Mutating a minibinder against a pyridoxamine 5'-phosphate oxidase N-terminal domain-containing protein

The target, from the Terrabacteria group: MSFKQIIKNVFINKGDNKMKEVVEFLQANSVQYLATVGRDGKAKCRPFMFCLEMEGKLWFCTNNTKDVYKDMQANPEIEICVSSPKYAWIRLNGKAVFENNMAVKEACMANPIVKGQYNEASNPIFEVFYLENAKAIIADFSGNPPKEYNL

The starting binder, 92 residues long: GIEKKKQTTDFYDLFIFKIKVKGKKIRVDLDIQLFYDKKTKKLRDKALVFISLVDLKTGKKLLLVYELPIEDLGNLIEVIKEVVEEYDEIYS

Folding the sequences together gives this model.
Amino acid sequence: MSFKQIIKNVFINKGDNKMKEVVEFLQANSVQYLATVGRDGKAKCRPFMFCLEMEGKLWFCTNNTKDVYKDMQANPEIEICVSSPKYAWIRLNGKAVFENNMAVKEACMANPIVKGQYNEASNPIFEVFYLENAKAIIADFSGNPPKEYNL
Amino acid sequence: GIEKKKQTTDFYDLFIFKIKVKGKKIRVDLDIQLFYDKKTKKLRDKALVFISLVDLKTGKKLLLVYELPIEDLGNLIEVIKEVVEEYDEIYS
Repeated sequence: MSFKQIIKNVFINKGDNKMKEVVEFLQANSVQYLATVGRDGKAKCRPFMFCLEMEGKLWFCTNNTKDVYKDMQANPEIEICVSSPKYAWIRLNGKAVFENNMAVKEACMANPIVKGQYNEASNPIFEVFYLENAKAIIADFSGNPPKEYNL
Repeated sequence: GIEKKKQTTDFYDLFIFKIKVKGKKIRVDLDIQLFYDKKTKKLRDKALVFISLVDLKTGKKLLLVYELPIEDLGNLIEVIKEVVEEYDEIYS
């Protein structure tokens, strides 16, 4: 598929854009909340930020000195939740898989928050992860059933 | 116009090209990043391409990121112009 056709499919033809709907929701609502199972077996939750979609995966980043990183090493099952100003919300879950992917890390440096925290993609405390077996629902208070995504 | 920037790190020089293509209903912001690797003394054969579609009425944004071979970047601006024009026609 040519680059022209790829771009047209994404921007104009929305027939197979389930990943793009999830990405759009996350990008529009950038202060998200990440739920993890702590090493003590208890639920933990904190603000978090989606970085980007790349190569068909949803990527996030963290600092490998933080408890959230250490907790995900012990139990990688996580869920992300955010609501919109119109009271729709997404629940996005999956298994966090950490990978030293320099292209992704370099792409994340375009985000000024990430750049300010880490300065460069090679920073040894800078970690990126994607969600394996990612599933999402988008719901609201309309009474309609939630829209479901297997990513 | 094309806005051009250079960033230098210990490991690479980053050449950044930023273009905005505005239609009636959307604007596409294109950010192309080329990496000159200081260790190999070569430009990498792939670029990072950030493409943001902005709905001009709502301000809603969708960012797409691609790692693309440099040889596939020819006429990228013209492709984006065609997409913006086609979008205006379909959603007019």

The site had two main parts. The target's N-terminal helix offered hydrophobic Phe3, Ile6, Ile7, Val10, Phe11 and Ile12, flanked by Lys4 and Lys8, to the binder's helix and strands. The strands also reached a second target patch at Glu106, Ala107 and Ala110, as well as target Glu24, Gln27 and the stretch from Leu52 to Glu55. All structures and effects on binding here were computed, not measured.

The first candidate combined Val65→Trp + Glu67→Arg + Glu82→Gln. On binder strand 6, Val65 had touched target Leu52 and Glu67 had sat near the like-charged target Glu55, while Glu82, on the helix, had formed a salt bridge with target Lys4. The candidate was predicted to bind worse than the start. It could not be placed reliably, and no single mutation could be blamed.

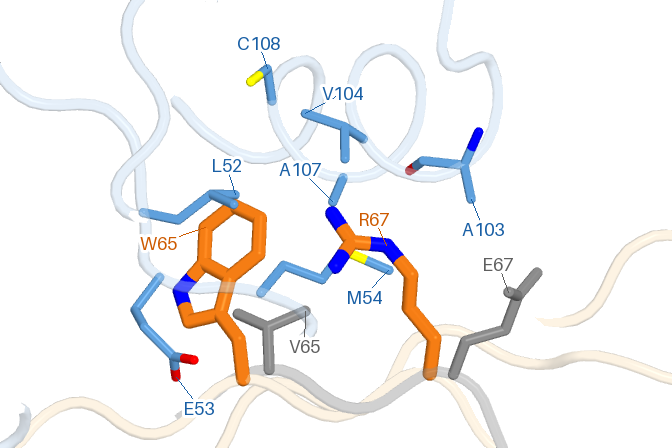
Glu67→Arg and Val65→Trp are laid onto the earlier pose near target Leu52, Met54 and Ala107, with old side chains gray, new ones orange and target residues blue. The close-ups each come from a single predicted structure, whose polar contacts are dashed; the text follows the consensus of the predictions, so the two can differ.

Glu67→Lys alone reversed the charge beside target Glu55. Predicted binding was again worse. Removing a repulsion usually sounds helpful, but the pose was too uncertain to show why it was not.

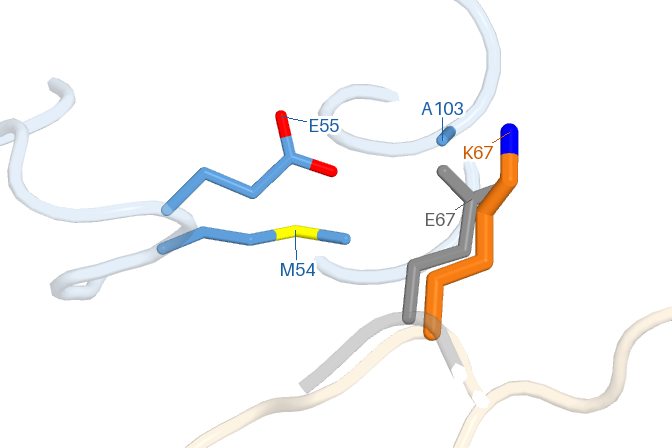
Glu67→Lys is shown with target Met54, Glu55 and Ala103.

Next came Phe11→Asp + Phe35→Tyr + Leu63→Pro. The binder's own Phe11, in a loop, had grazed target Glu120 and Ser122; on the strands, Phe35 had rested on target Glu106 and the Leu63 backbone had hydrogen-bonded to target Gln27. This set was predicted to bind worse and gave no dependable pose. Proline may have distorted the strand, though it was not tested alone.

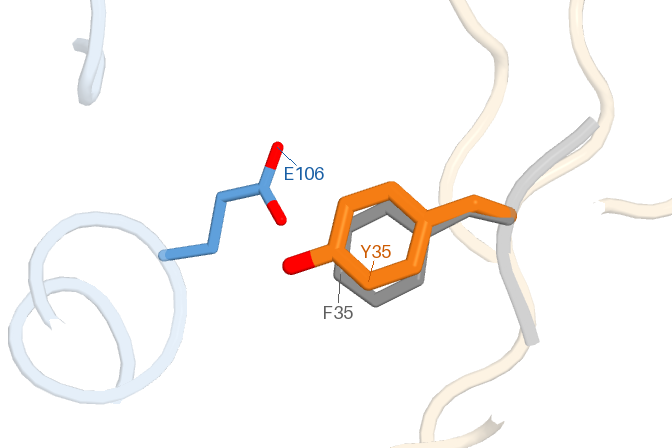
Phe35→Tyr is laid onto the earlier pose beside target Glu106.

Leu76→Pro changed a binder helix residue that lay against target Phe3. It was predicted to bind far better and became the running best. Pro76 kept that contact, binder Leu30 and Val49 joined it on Phe3, and binder Leu68 reached target Ile6, although some contacts with target Ile7 and Phe11 were lost. The compact proline probably let the aromatic ring settle further into the binder.

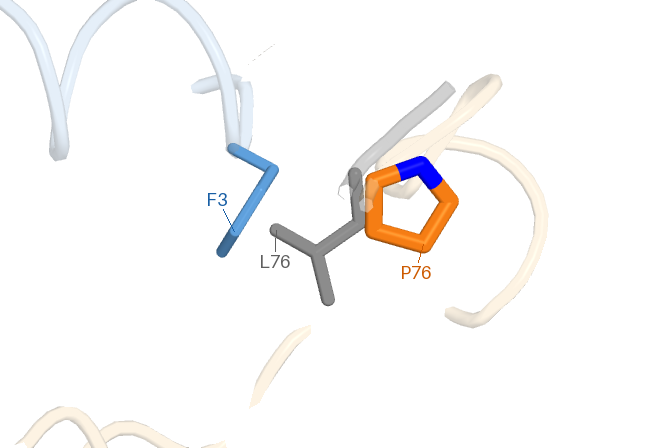
Leu76→Pro is shown with target Phe3.

With Pro76 in place, Glu67→Lys again changed the neighbor of target Glu55. The candidate was predicted to bind worse than the running best. Lys67 lay against target Met54 and Ala103, while binder Leu68 left target Phe3. A charge may have been poorly accommodated among those nonpolar groups.

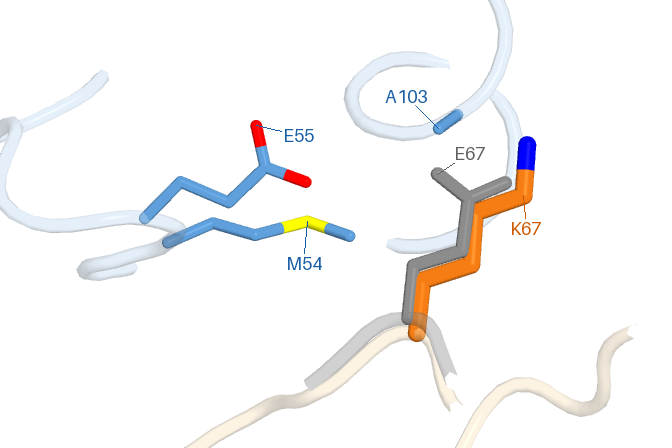
Glu67→Lys appears beside target Met54, Glu55 and Ala103.

Asp72→Phe altered a binder loop residue whose backbone hydrogen-bonded to that of target Phe3. Predicted binding was about the same, and the mutation was not kept. The bond survived and the ring reached target Met1, a gain perhaps offset by binder Val49 and Leu68 leaving target Phe3.

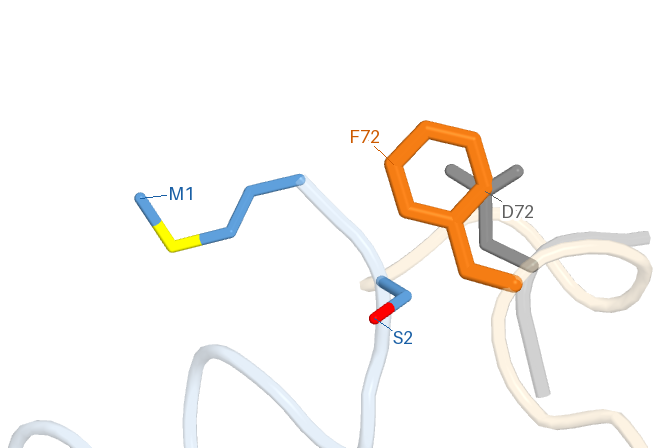
Asp72→Phe is shown with target Met1 and Ser2.

On binder strand 5, Phe50→Leu replaced a ring that had covered target Ala107 and Ala110. This candidate was predicted to bind better and became the running best. Leu50 touched only Ala107, while binder Tyr12 gained packing with target Met102 and Glu106 and a hydrogen bond to the latter. Binder Arg44 lost its salt bridge to that glutamate. The smaller side chain plausibly let the sheet sit more snugly on this target helix.

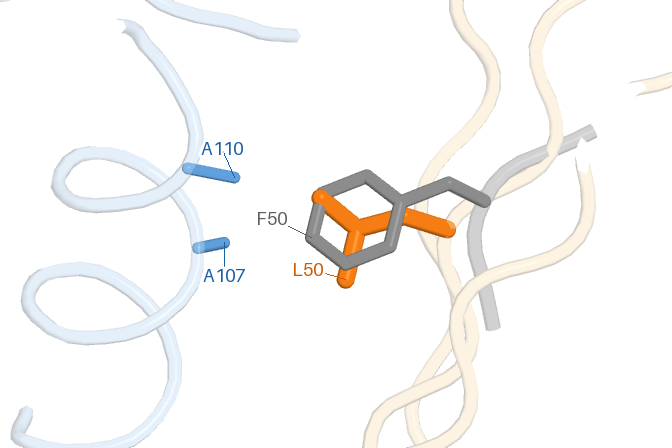
Phe50→Leu is shown with target Ala107 and Ala110.

Glu67→Lys was then made alongside Pro76 and Leu50, where the glutamate still sat near target Glu55. Once more, predicted binding worsened. Lys67 touched target Met54 and Ala103 and formed a salt bridge with target Glu106, but binder Tyr12 lost its hydrogen bond there and its contact with target Met102. The new pairing may have displaced more useful interactions.

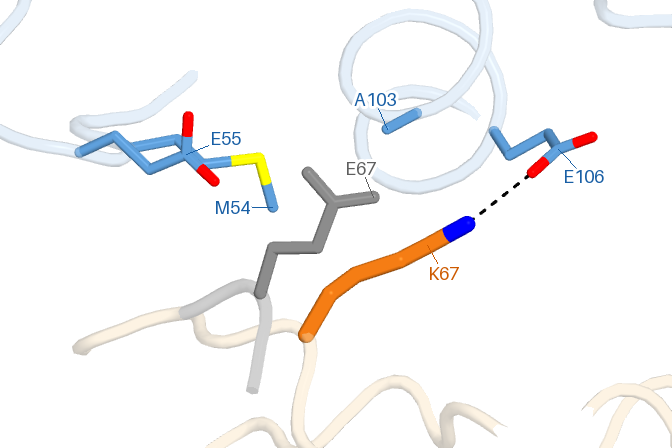
Glu67→Lys appears with target Met54, Glu55, Ala103 and Glu106.

Asp31→Tyr changed a residue on binder strand 3 that only brushed target Ala110. The result was predicted to bind far worse. No trustworthy pose emerged, so crowding by the large ring was only a guess.

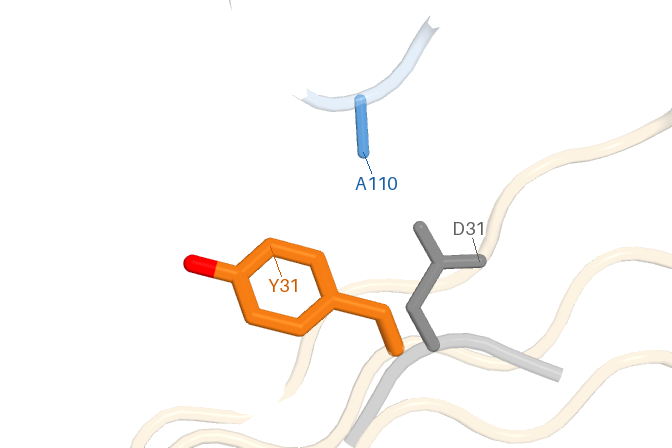
Asp31→Tyr is shown with target Ala110.

In the binder helix, Glu86→Gln neutralized the salt-bridge partner of target Lys8. Predicted binding hardly moved, and Glu86 stayed. The glutamine merely skimmed target Ile12, suggesting that the bridge had contributed little, as is common for ion pairs exposed to water.

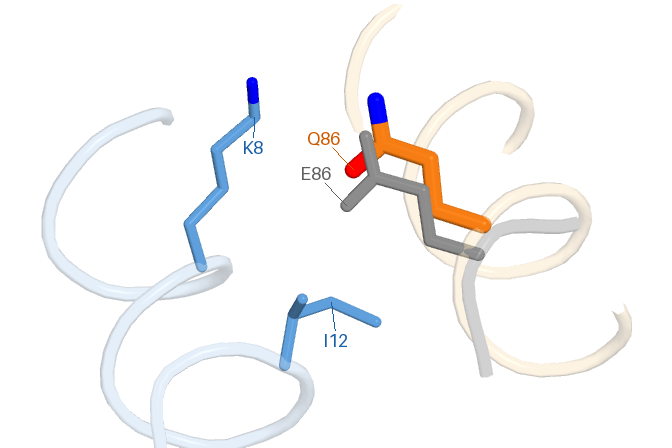
Glu86→Gln is shown with target Lys8 and Ile12.

Gln33→Phe, on binder strand 3, replaced a residue in marginal contact with target Glu106. It made no appreciable difference to predicted binding and was set aside. Phe33 leaned on Glu106 while binder Leu48 came away from it, apparently trading one contact for another.

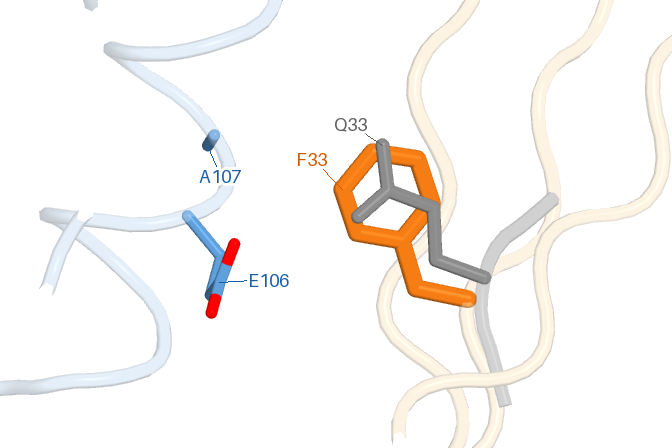
Gln33→Phe is shown with target Glu106 and Ala107.

Tyr66→Phe removed the hydroxyl from a binder strand 6 residue resting on target Ile6. The prediction was essentially unchanged, so tyrosine remained. Phe66 also reached target Phe3 and Ile7, but binder Ile51 and Leu68 each lost a contact with that helix, which may have cancelled the gain.

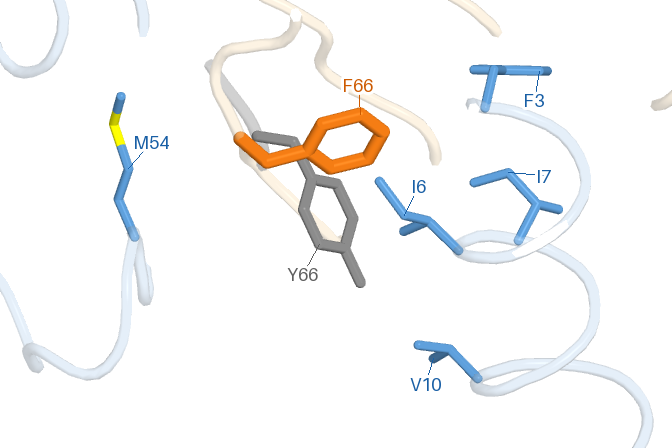
Tyr66→Phe appears among target Phe3, Ile6, Ile7, Val10 and Met54.

Leu48→Phe + Leu62→Phe + Leu68→Arg replaced three leucines on the binder's strands. Leu48 had contacted target Ala103, Glu106 and Ala107; Leu62, target Glu24; and Leu68, target Phe3 and Ile6. Binding was predicted to be far worse, with no reliable placement. Either a charge beside the hydrophobic helix or added bulk could have been responsible, but the effects were not separated.

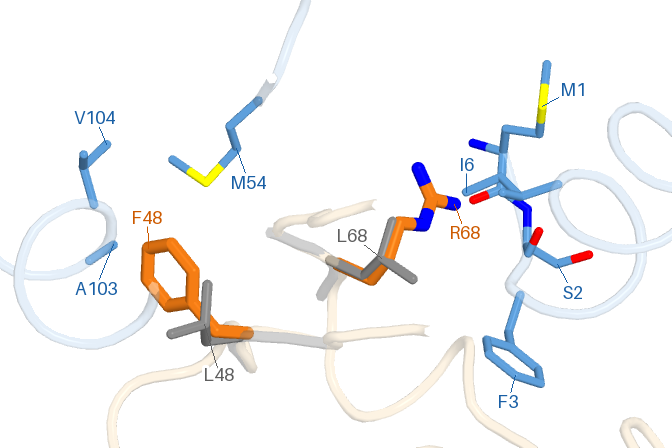
Leu48→Phe and Leu68→Arg are laid onto the earlier pose near target Phe3, Ile6, Met54 and Ala103.

Asp72→Ala returned to the binder loop that hydrogen-bonded to target Phe3. It was predicted to bind about as well and was not carried forward. The bond persisted, as it had with phenylalanine, presumably because it needed only backbone atoms.

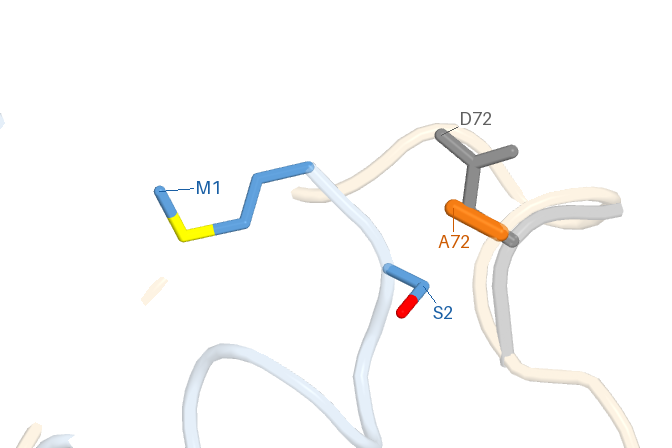
Asp72→Ala is shown with target Met1 and Ser2.

Another candidate carried Arg27→Lys + Pro76→Tyr + Val79→Leu. Binder Arg27, on strand 3, had no lasting target contact; on the helix, Pro76 had touched target Phe3, and Val79 target Phe3 and Lys4. The candidate was predicted to bind far worse. None of the new residues held a stable contact, and the backbone bond from binder Asp72 to target Phe3 disappeared. Larger residues at 76, 79 or both probably crowded Phe3 out.

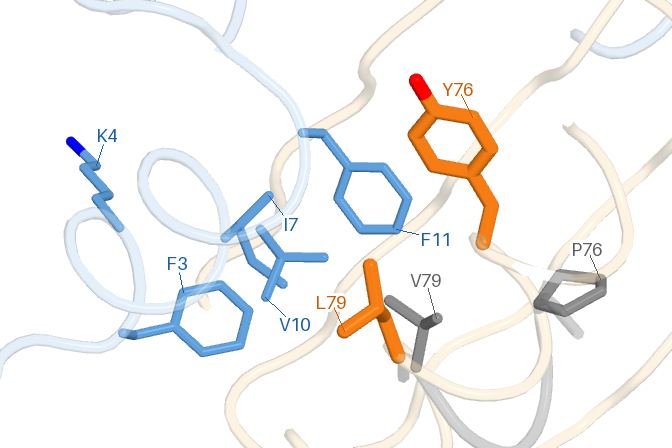
Val79→Leu and Pro76→Tyr appear with target Phe3, Lys4 and Ile7.

Leu50→Val shortened the binder side chain lying on target Ala107. Predicted binding became far worse, and the pose was uncertain. Since leucine had also outdone phenylalanine, the position seemed to need a particular size and shape, with valine perhaps too short to reach.

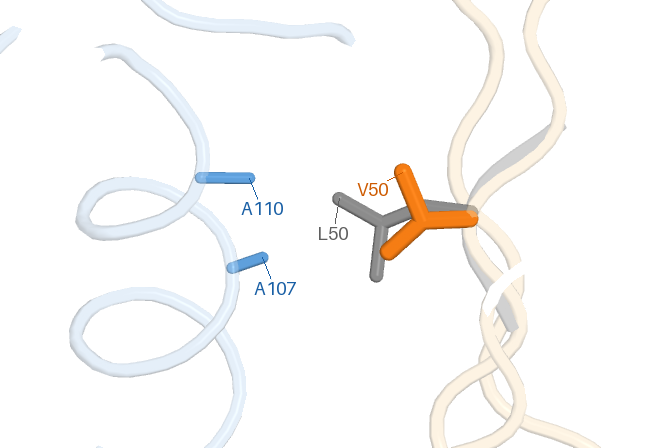
Leu50→Val is shown with target Ala107 and Ala110.

Gln33→Asn + Leu53→Lys + Leu64→Tyr spanned three binder strands. Gln33 had grazed target Glu106, Leu53 had met target Phe11, and Leu64 had met target Val10. The combination was predicted to bind better and became the running best. Asn33 made no persistent contact, and Lys53 still lay on Phe11, probably through its hydrocarbon stem. Tyr64 kept Val10 and added a hydrogen bond to target Glu24. That bond was a plausible source of the gain, but no mutation was isolated.

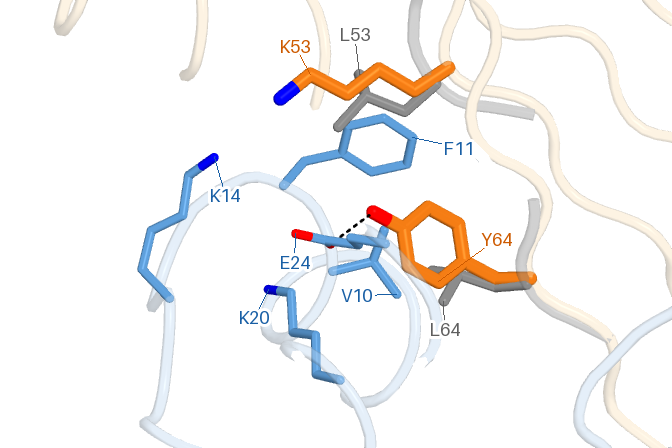
Leu64→Tyr and Leu53→Lys appear with target Val10, Phe11 and Glu24.

On that background, Glu67→Arg reversed the binder charge near target Glu55. It was predicted to bind worse, even though Arg67 formed a salt bridge with Glu55 and touched target Ala103. The contacts did not explain the loss.

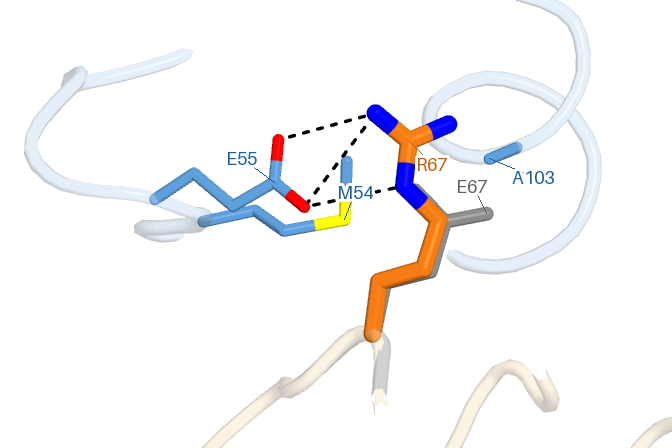
Glu67→Arg is shown with target Met54, Glu55 and Ala103.

The overall best design carried Gln33→Asn + Phe50→Leu + Leu53→Lys + Leu64→Tyr + Leu76→Pro. It had a confidently modelled interface and was predicted to bind far better than the start.

Its sequence: GIEKKKQTTDFYDLFIFKIKVKGKKIRVDLDINLFYDKKTKKLRDKALVLISKVDLKTGKKLLYVYELPIEDLGNPIEVIKEVVEEYDEIYS

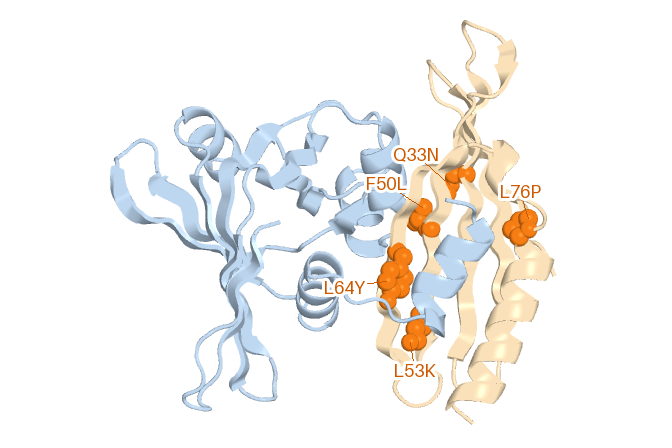
The whole final complex shows the target in pale blue and the binder in pale orange, with side chains that differ from the start as orange spheres.

The predictions favored a close hydrophobic fit around the target's N-terminal helix. Compact Pro76, with binder Leu30, Leu68, Val79 and Ile80, surrounded target Phe3, while binder Ile51, Val83 and Tyr87 covered target Ile7, Phe11 and Ile12 between them. At the second patch, they favored leucine at binder position 50 over phenylalanine or valine, with binder Leu48 alongside and Tyr12 hydrogen-bonded to target Glu106. Binder Tyr64 offered both packing and a polar tip, though it was favored only together with Asn33 and Lys53. Binder position 72 tolerated different side chains, 66 accepted either aromatic tried, and 86 did not need its charge.

The changes to avoid in the binder, by these predictions, were lysine or arginine at 67, despite the nearby target Glu55, along with tyrosine at 31 and valine at 50. Extra bulk at 48, 76 or 79, arginine at 68 and proline at 63 were also suspect, though each was tried only in combination.